The target is a TetR family transcriptional regulator from Pectobacteriaceae.

Target sequence: MEKGRIRQDNEAIILQAAEQVFARFGFKGATMALIAEAAGLPKANLHYYFGNKETLYHTVLDDILHDWLTPLDDLHPQADPKTAIERYVIHKISFSFEHPEASQLFANEILQGAPRVHARLQTELRQLVDEKSSVLEGWIAAGRIKPLDTRHFFFSVWSMTQTYADFSVQIAAVMGEEAGSAAAQQRATDHVLNCVFRICGLET

Starting nanobody, numbered sequentially: QVQLQESGGGLVQPGGSLRLSCAASGDISRYYETGWYRQSPGKQRELVATINSKGTALHVYSVKGRFTISRENAKNAWYLQMNSLKPEDTGVYYCHAFRRFRPDSWGQGTQVTVSS

Computed backbone of the complex, before any changes:
């Protein structure tokens, strides 16, 4: 039985520890024992809540996807396009700066051909993107944003925002020692918002 | 999961100021994003401002330059300074906190009314 976003304290502690261990050692290198040690909990608790390593890994990736997609709940036909898009971009960039390991873990799974999340990409992600593309198409038809390829718009937003996590080493090499600072995050946010608003034909 | 309580709402004339406070029941240092939302009569709840654990503040365009969010981890609190208030700012203001692997935390709301 799949649990929703409501988590008991032990489940949340285990998931946080699991994400860190999977990010460091990969799926193959991670063990339930390493995760239990990182969580500060008995290994039996991990087995009680999640059963095995594979289920725990799936749950970690599902949480990352959920956290990325939740701001799109505010992207609906009656929303102001600029406000909804701004909310989404801000969240995506903030996630990249605050949780780069989570983004990198998911990116590595994708680059391997998504062996453990492919089904969710083809169902849940596809369905959400289809729904939100329809919202953008309605805005285009009403003249509220300029014509664009709505699915490629999402791919572009993902690329522009996730680069700050997935390629952070390259960005740091180019930008120097302030690359992770609050000022750097603000500059990145301002830049990406400017780009995305221009893509949509929105002011600023 | 922390419990949140707003304060500082009230009735104010156009052009006036209010300062909202959100007090959390526990340590907020691990809450990635804290912020304020508002809900005007007959409308959906909308984002007003966020501030992350590093102090990066982001404001939506409709309040930029008039509202300022701030955060004090040591006091388990964050604030919304609202200046140059307009009738369209009227609504219920909710504080919000987000932490990975936990449900979102919401306050019960505080009423802000801007009218002559």
């Amino acid at each position: 039985m799949e649990k929703g976003r409501i988590r008991q304290d032990n489940e949340a502690i285990i998931l946080q520890a699991a994400e860190q261990v999977f990010a460091r050692f990969g799926f193959k290198g991670a063990t339930m024992a390493l995760i239990a040690e990182a969580a500060g909990l008995p290994k039996a608790n991990l087995h009680y809540y999640f059963g095995n390593k594979e289920t725990l890994y799936h749950t970690v990736l599902d949480d990352i996807l959920h956290d990325w997609l939740t701001p799109l709940d505010d992207l609906h036909p009656q929303a102001d396009p600029k406000t909804a898009i701004e909310r989404y971009v801000i969240h995506k960039i903030s996630f990249s700066f605050e949780h780069p390991e989570a983004s990198q873990l998911f990116a590595n799974e994708i680059l391997q051909g998504a062996p453990r999340v492919h089904a969710r990409l083809q169902t849940e992600l596809r369905q959400l993107v289809d729904e939100k593309s329809s919202v953008l198409e309605g805005w285009i038809a009403a003249g509220r944003i300029k014509p664009l390829d709505t699915r490629h718009f999402f791919f572009s937003v993902w690329s522009m925002t996730q680069t700050y996590a997935d390629f952070s080493v390259q960005i740091a090499a180019v930008m120097g020692e302030e690359a992770g600072s609050a000022a750097a995050q603000q500059r990145a946010t301002d830049h990406v918002l400017n780009c995305v608003f221009r893509i949509c034909g929105l002011e600023t | 999961q922390v419990q949140l309580q707003e304060s500082g709402g009230g009735l104010v004339q156009p052009g006036g100021s209010l300062r909202l406070s959100c007090a959390a029941s526990g340590d907020i240092s691990r809450y990635y994003e804290t912020g304020w939302y508002r809900q005007s009569p007959g409308k959906q709840r909308e984002l007003v401002a966020t501030i992350n654990s590093k102090g990066t503040a982001l404001h939506v365009y409709s309040v930029k330059g008039r509202f300022t969010i701030s955060r004090e981890n040591a006091k388990n609190a964050w604030y919304l300074q609202m200046n140059s208030l307009k009738p369209e700012d009227t609504g219920v203001y909710y504080c919000h906190a987000f932490r990975r692997f936990r449900p979102d935390s919401w306050g019960q709301g505080t009423q802000v009314t801007v009218s002559s």

All structures and outcomes here are computed, and none has been confirmed by experiment.

F101L, in the binder's CDR3, is predicted to be very harmful. The phenylalanine rests against target A12, L15, Q16 and D63, whereas the leucine mutant has no reliable docked pose. Leucine is also hydrophobic, so this patch probably needs the ring's size or flat shape.

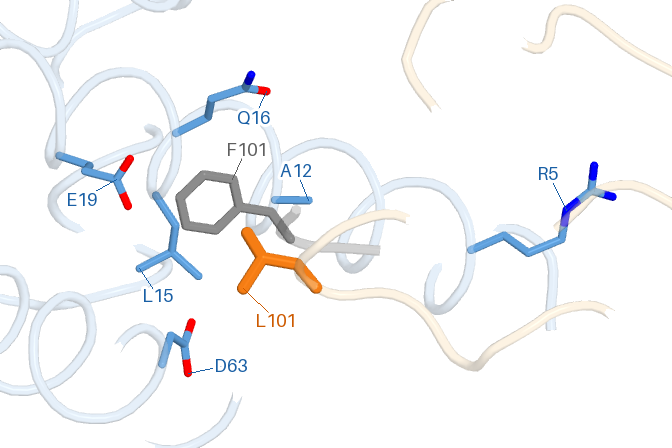
F101L beside target A12, L15, Q16 and D63, with the old side chain gray, the new one orange and target residues blue. Dashes in these pictures mark polar contacts in a single prediction; the text follows the consensus of the predictions, so the two can differ.

Nearby, P103E is predicted to be harmless, though no improvement. Glutamate keeps the proline's contact with target I6 and adds G4, while binder R102 settles against target D9. The starting sequence remains the working design.

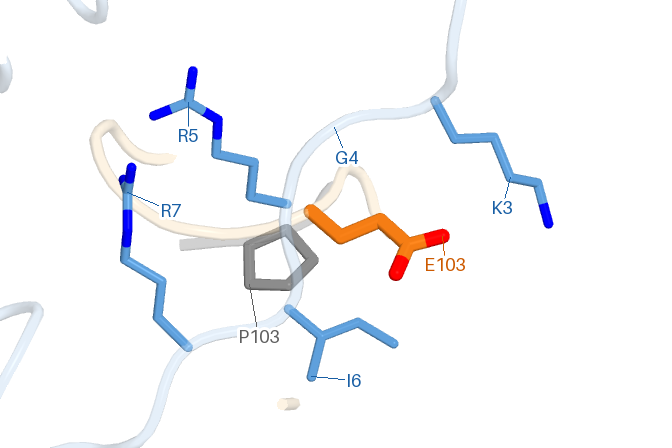
P103E near target G4, R5 and I6.

For R100K+F101W, the prediction is severe harm. Binder R100 forms salt bridges with target E19 and D67 and lies against F95 and H99, but the mutant cannot be placed with confidence. Lysine keeps the charge with fewer hydrogen-bonding options, and tryptophan enlarges the neighboring ring. Either could be responsible.

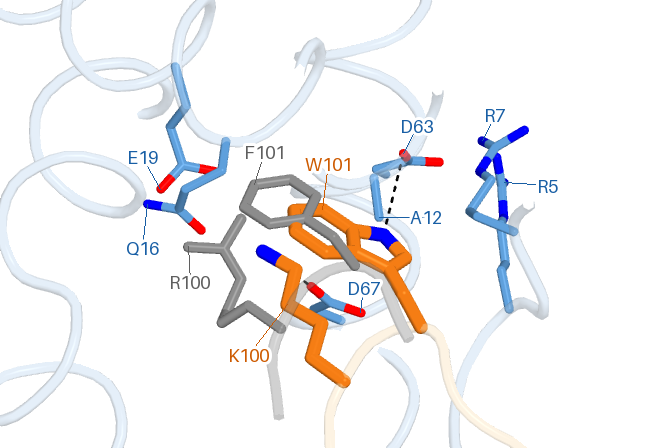
R100K+F101W with target A12, Q16, E19, D63 and D67.

R30K+Y32S+R102K is predicted to be very helpful and becomes the working design. In CDR1, position 30 makes no consistent contact either way. Serine 32 gives up the tyrosine's contacts with target S94, stays against E98 and hydrogen-bonds to H99. In CDR3, where arginine only grazed the target, K102 forms a salt bridge with D9 and a hydrogen bond to the R7 backbone. These polar contacts plausibly outweigh binder L58 leaving target I90, though no single substitution can take the credit.

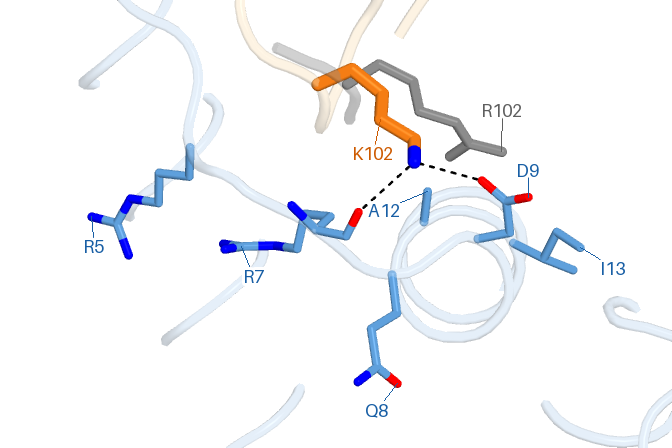
R102K near target R5, R7, D9 and A12.

A57F+R100W+P103A is predicted to be strongly harmful. Beforehand, A57 in CDR2 just brushes target Q186, and binder P103 lies on target R5 and I6. Afterward, no dependable pose emerges. Tryptophan cannot replace the salt bridges of binder R100, a likely cause, although the other substitutions may contribute.

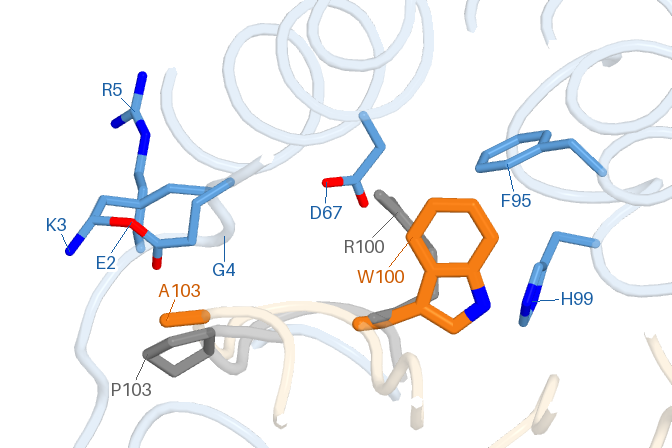
R100W+P103A, overlaid on the earlier design's pose, near target R5, D67, F95 and H99.

Heavy harm is also predicted for N52M+T56I+R100S. In CDR2, N52 hydrogen-bonds to target E98, and T56 sits against target A182 and Q185. The mutant lacks a trustworthy pose, but its chemistry suggests why: methionine cannot donate that hydrogen bond, and serine has neither arginine's reach nor its charge.

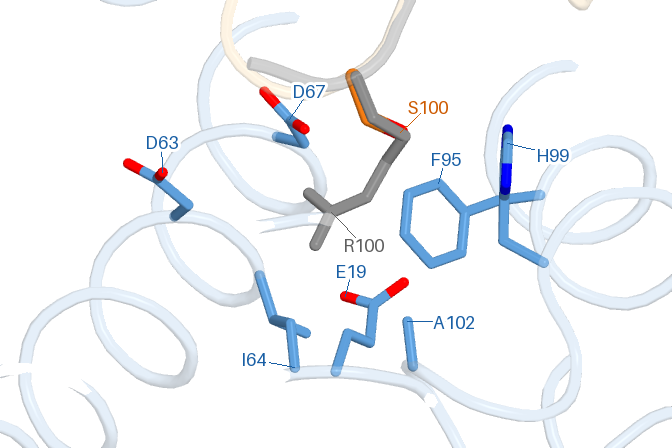
R100S, overlaid on the earlier design's pose, among target E19, D67, F95 and H99.

T34M+T56A is predicted to be helpful, and both substitutions join the working design. Position 34 in CDR1 has no regular target contact before or after, and alanine 56 keeps the threonine's packing on target A182 and Q185. The changes appear elsewhere: binder N52 and S53 gain hydrogen bonds to target Q185 and E98, respectively, and binder K102 reaches target A12. Framework E46 loses its hydrogen bond to target T83. The benefit may come indirectly, through how the loops sit.

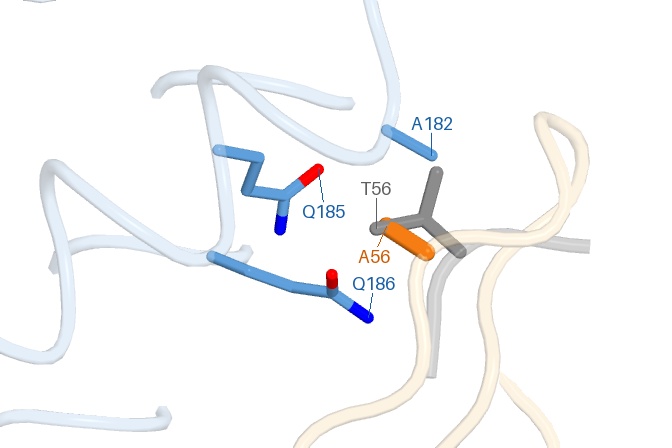
T56A beside target A182, Q185 and Q186.

F101Y+P103D is predicted to do great harm. Tyrosine keeps the ring's packing and even adds a hydrogen bond to target E19, but aspartate loses the proline's hold on target R5 and I6. Binder Y37 and F98 also stop packing on target R87 and D67, respectively, and binder N52 loses its bond to target E98. One new hydrogen bond apparently cannot offset these scattered losses.

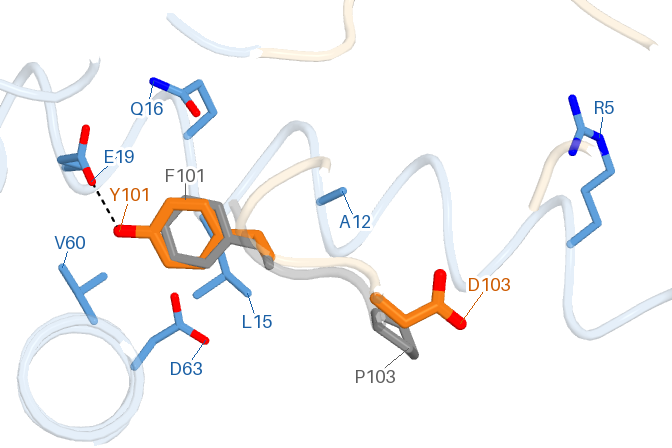
F101Y+P103D with target R5, A12, L15, Q16, E19 and D63.

In CDR1, E33V is predicted to be helpful and enters the working design. Glutamate only skims target S94, and valine only skims S94 and E98. Binder F98 gains packing on target F95, while binder K102 loses its bond to the target R7 backbone. Direct contacts explain little here, but removing a negative charge near the target's acidic E98 may be favorable.

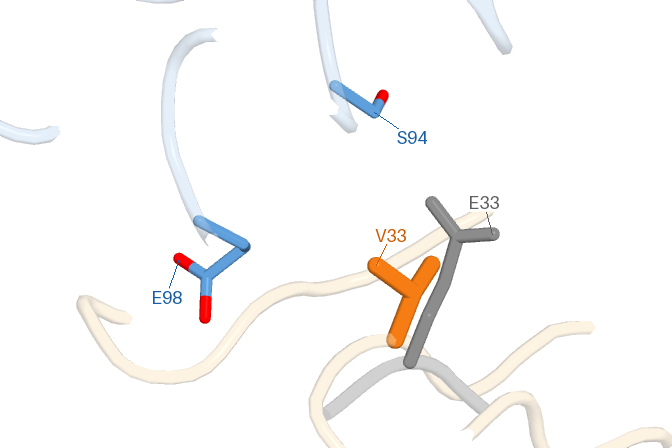
E33V near target S94 and E98.

A57P is predicted to be harmless, with no gain to carry forward. Proline preserves this position's backbone hydrogen bond to target Q186 and adds packing there, while binder A56 slips off target Q185. It looks like an even trade.

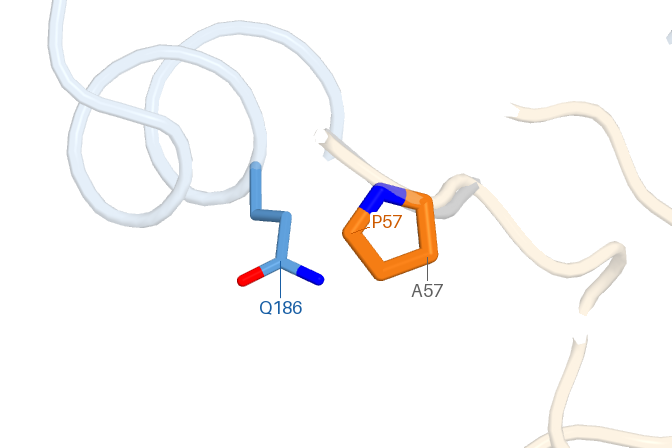
A57P beside target Q186.

The pair S53N+K102F is predicted to be harmful. Asparagine loses the serine's hydrogen bond to target E98. Phenylalanine still touches target A12, but the lysine's salt bridge with D9 and backbone bond to R5 are gone. Binder F98 and R100 shed contacts too. Both sites seem to benefit from well-placed polar groups, though their effects cannot be separated.

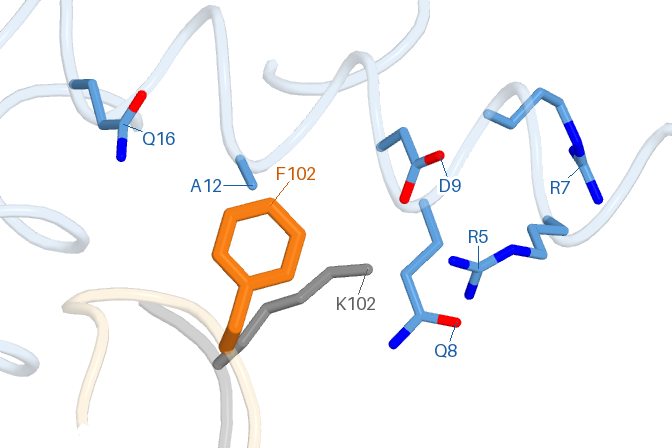
K102F near target R5, D9 and A12.

With F101K+K102Y, the predicted harm is large. Lysine 101 forms salt bridges with target E19 and D63 but loses a backbone bond to R7. Tyrosine 102 keeps only the contact with target A12, and binder F98 comes away from target D67 and F95. Swapping the order of ring and charge apparently suits this surface poorly, even with new salt bridges.

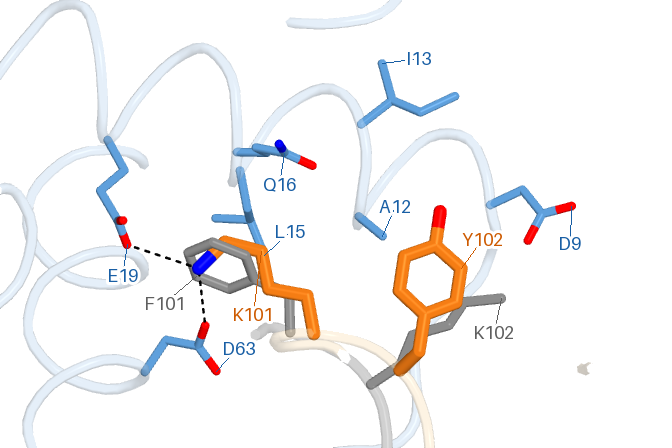
F101K+K102Y with target D9, A12, L15, E19 and D63.

The reversion A56T is predicted to be harmless but no better, so alanine stays. Threonine packs on the same target residues, A182 and Q185, and adds a hydrogen bond to Q185. Binder D104 also ends up near the like-charged target E2. This indifference at position 56 suggests that T34M supplied more of the earlier gain, although it was never tried alone.

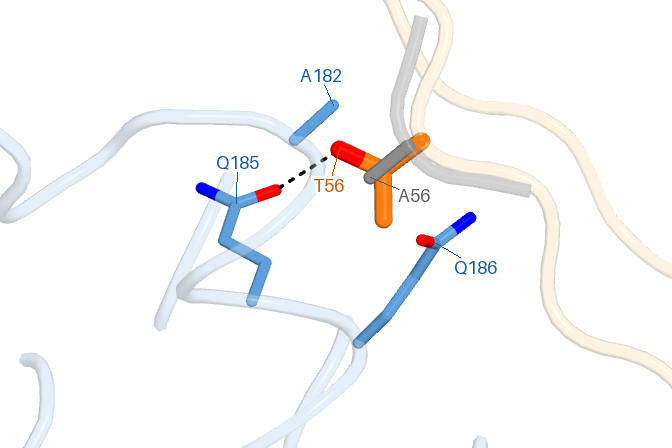
A56T beside target A182, Q185 and Q186.

S53P+R100Y+K102H is predicted to be highly harmful. In the working design, binder R100 bridges target E19, D63 and D67, binder K102 pairs with target D9, and binder S53 bonds to target E98. The mutant yields no credible pose. Losing a hydroxyl and two dependable positive charges probably leaves those acidic residues without partners.

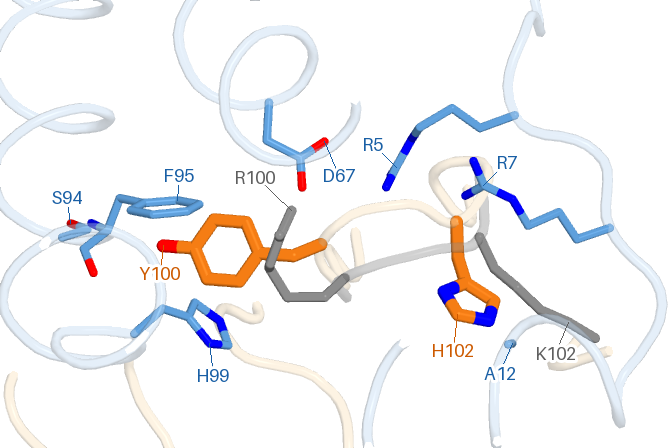
R100Y+K102H, overlaid on the earlier design's pose, near target R5, A12, D67, F95 and H99.

F98L+P103N, both in CDR3, is predicted to be very harmful. Leucine loses the phenylalanine's packing on target D67 and F95, and asparagine keeps target R5 but lets go of I6. Binder R100 also loses contact with target I64 and the D63 backbone. The ring at 98 may help seat that arginine, though the proline could matter as well.

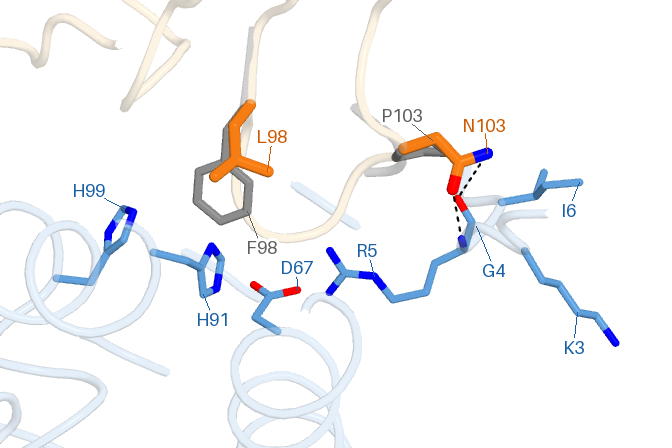
F98L+P103N with target R5, I6, D67 and H91.

The best design overall carries R30K+Y32S+E33V+T34M+T56A+R102K. It has a confidently modelled interface and is predicted to be a large improvement on the start.

Final sequence: QVQLQESGGGLVQPGGSLRLSCAASGDISKYSVMGWYRQSPGKQRELVATINSKGAALHVYSVKGRFTISRENAKNAWYLQMNSLKPEDTGVYYCHAFRRFKPDSWGQGTQVTVSS

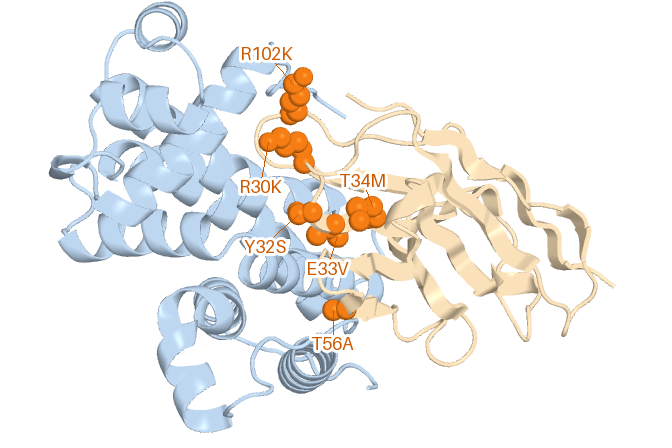
The final complex, with the target pale blue, the binder pale orange and side chains that differ from the start as orange spheres.

For this target, the predictions favor a CDR3 that matches positive charges to acidic residues and sets rings beside them. That means binder R100 facing target E19, D63 and D67, and binder K102 facing target D9. Phenylalanine is preferred at 101, over target A12, L15 and Q16, and at 98, against target D67 and F95. Position 103 accepts proline or glutamate, both of which stay in touch with target I6.

In the other loops, the predictions favor small polar side chains at binder 32, 52 and 53, near target E98 and H99, and valine over glutamate at 33. Methionine at 34 may help indirectly, while 56 takes alanine or threonine and 57 takes alanine or proline. The framework adds contacts that were never varied, including binder Y37 with target R87 and binder K64 with target D190.

The main things to avoid are replacing binder R100 or F101, even conservatively, and putting an aromatic residue at 102. Every such mutant is predicted to be harmful, although only F101L isolates a single cause.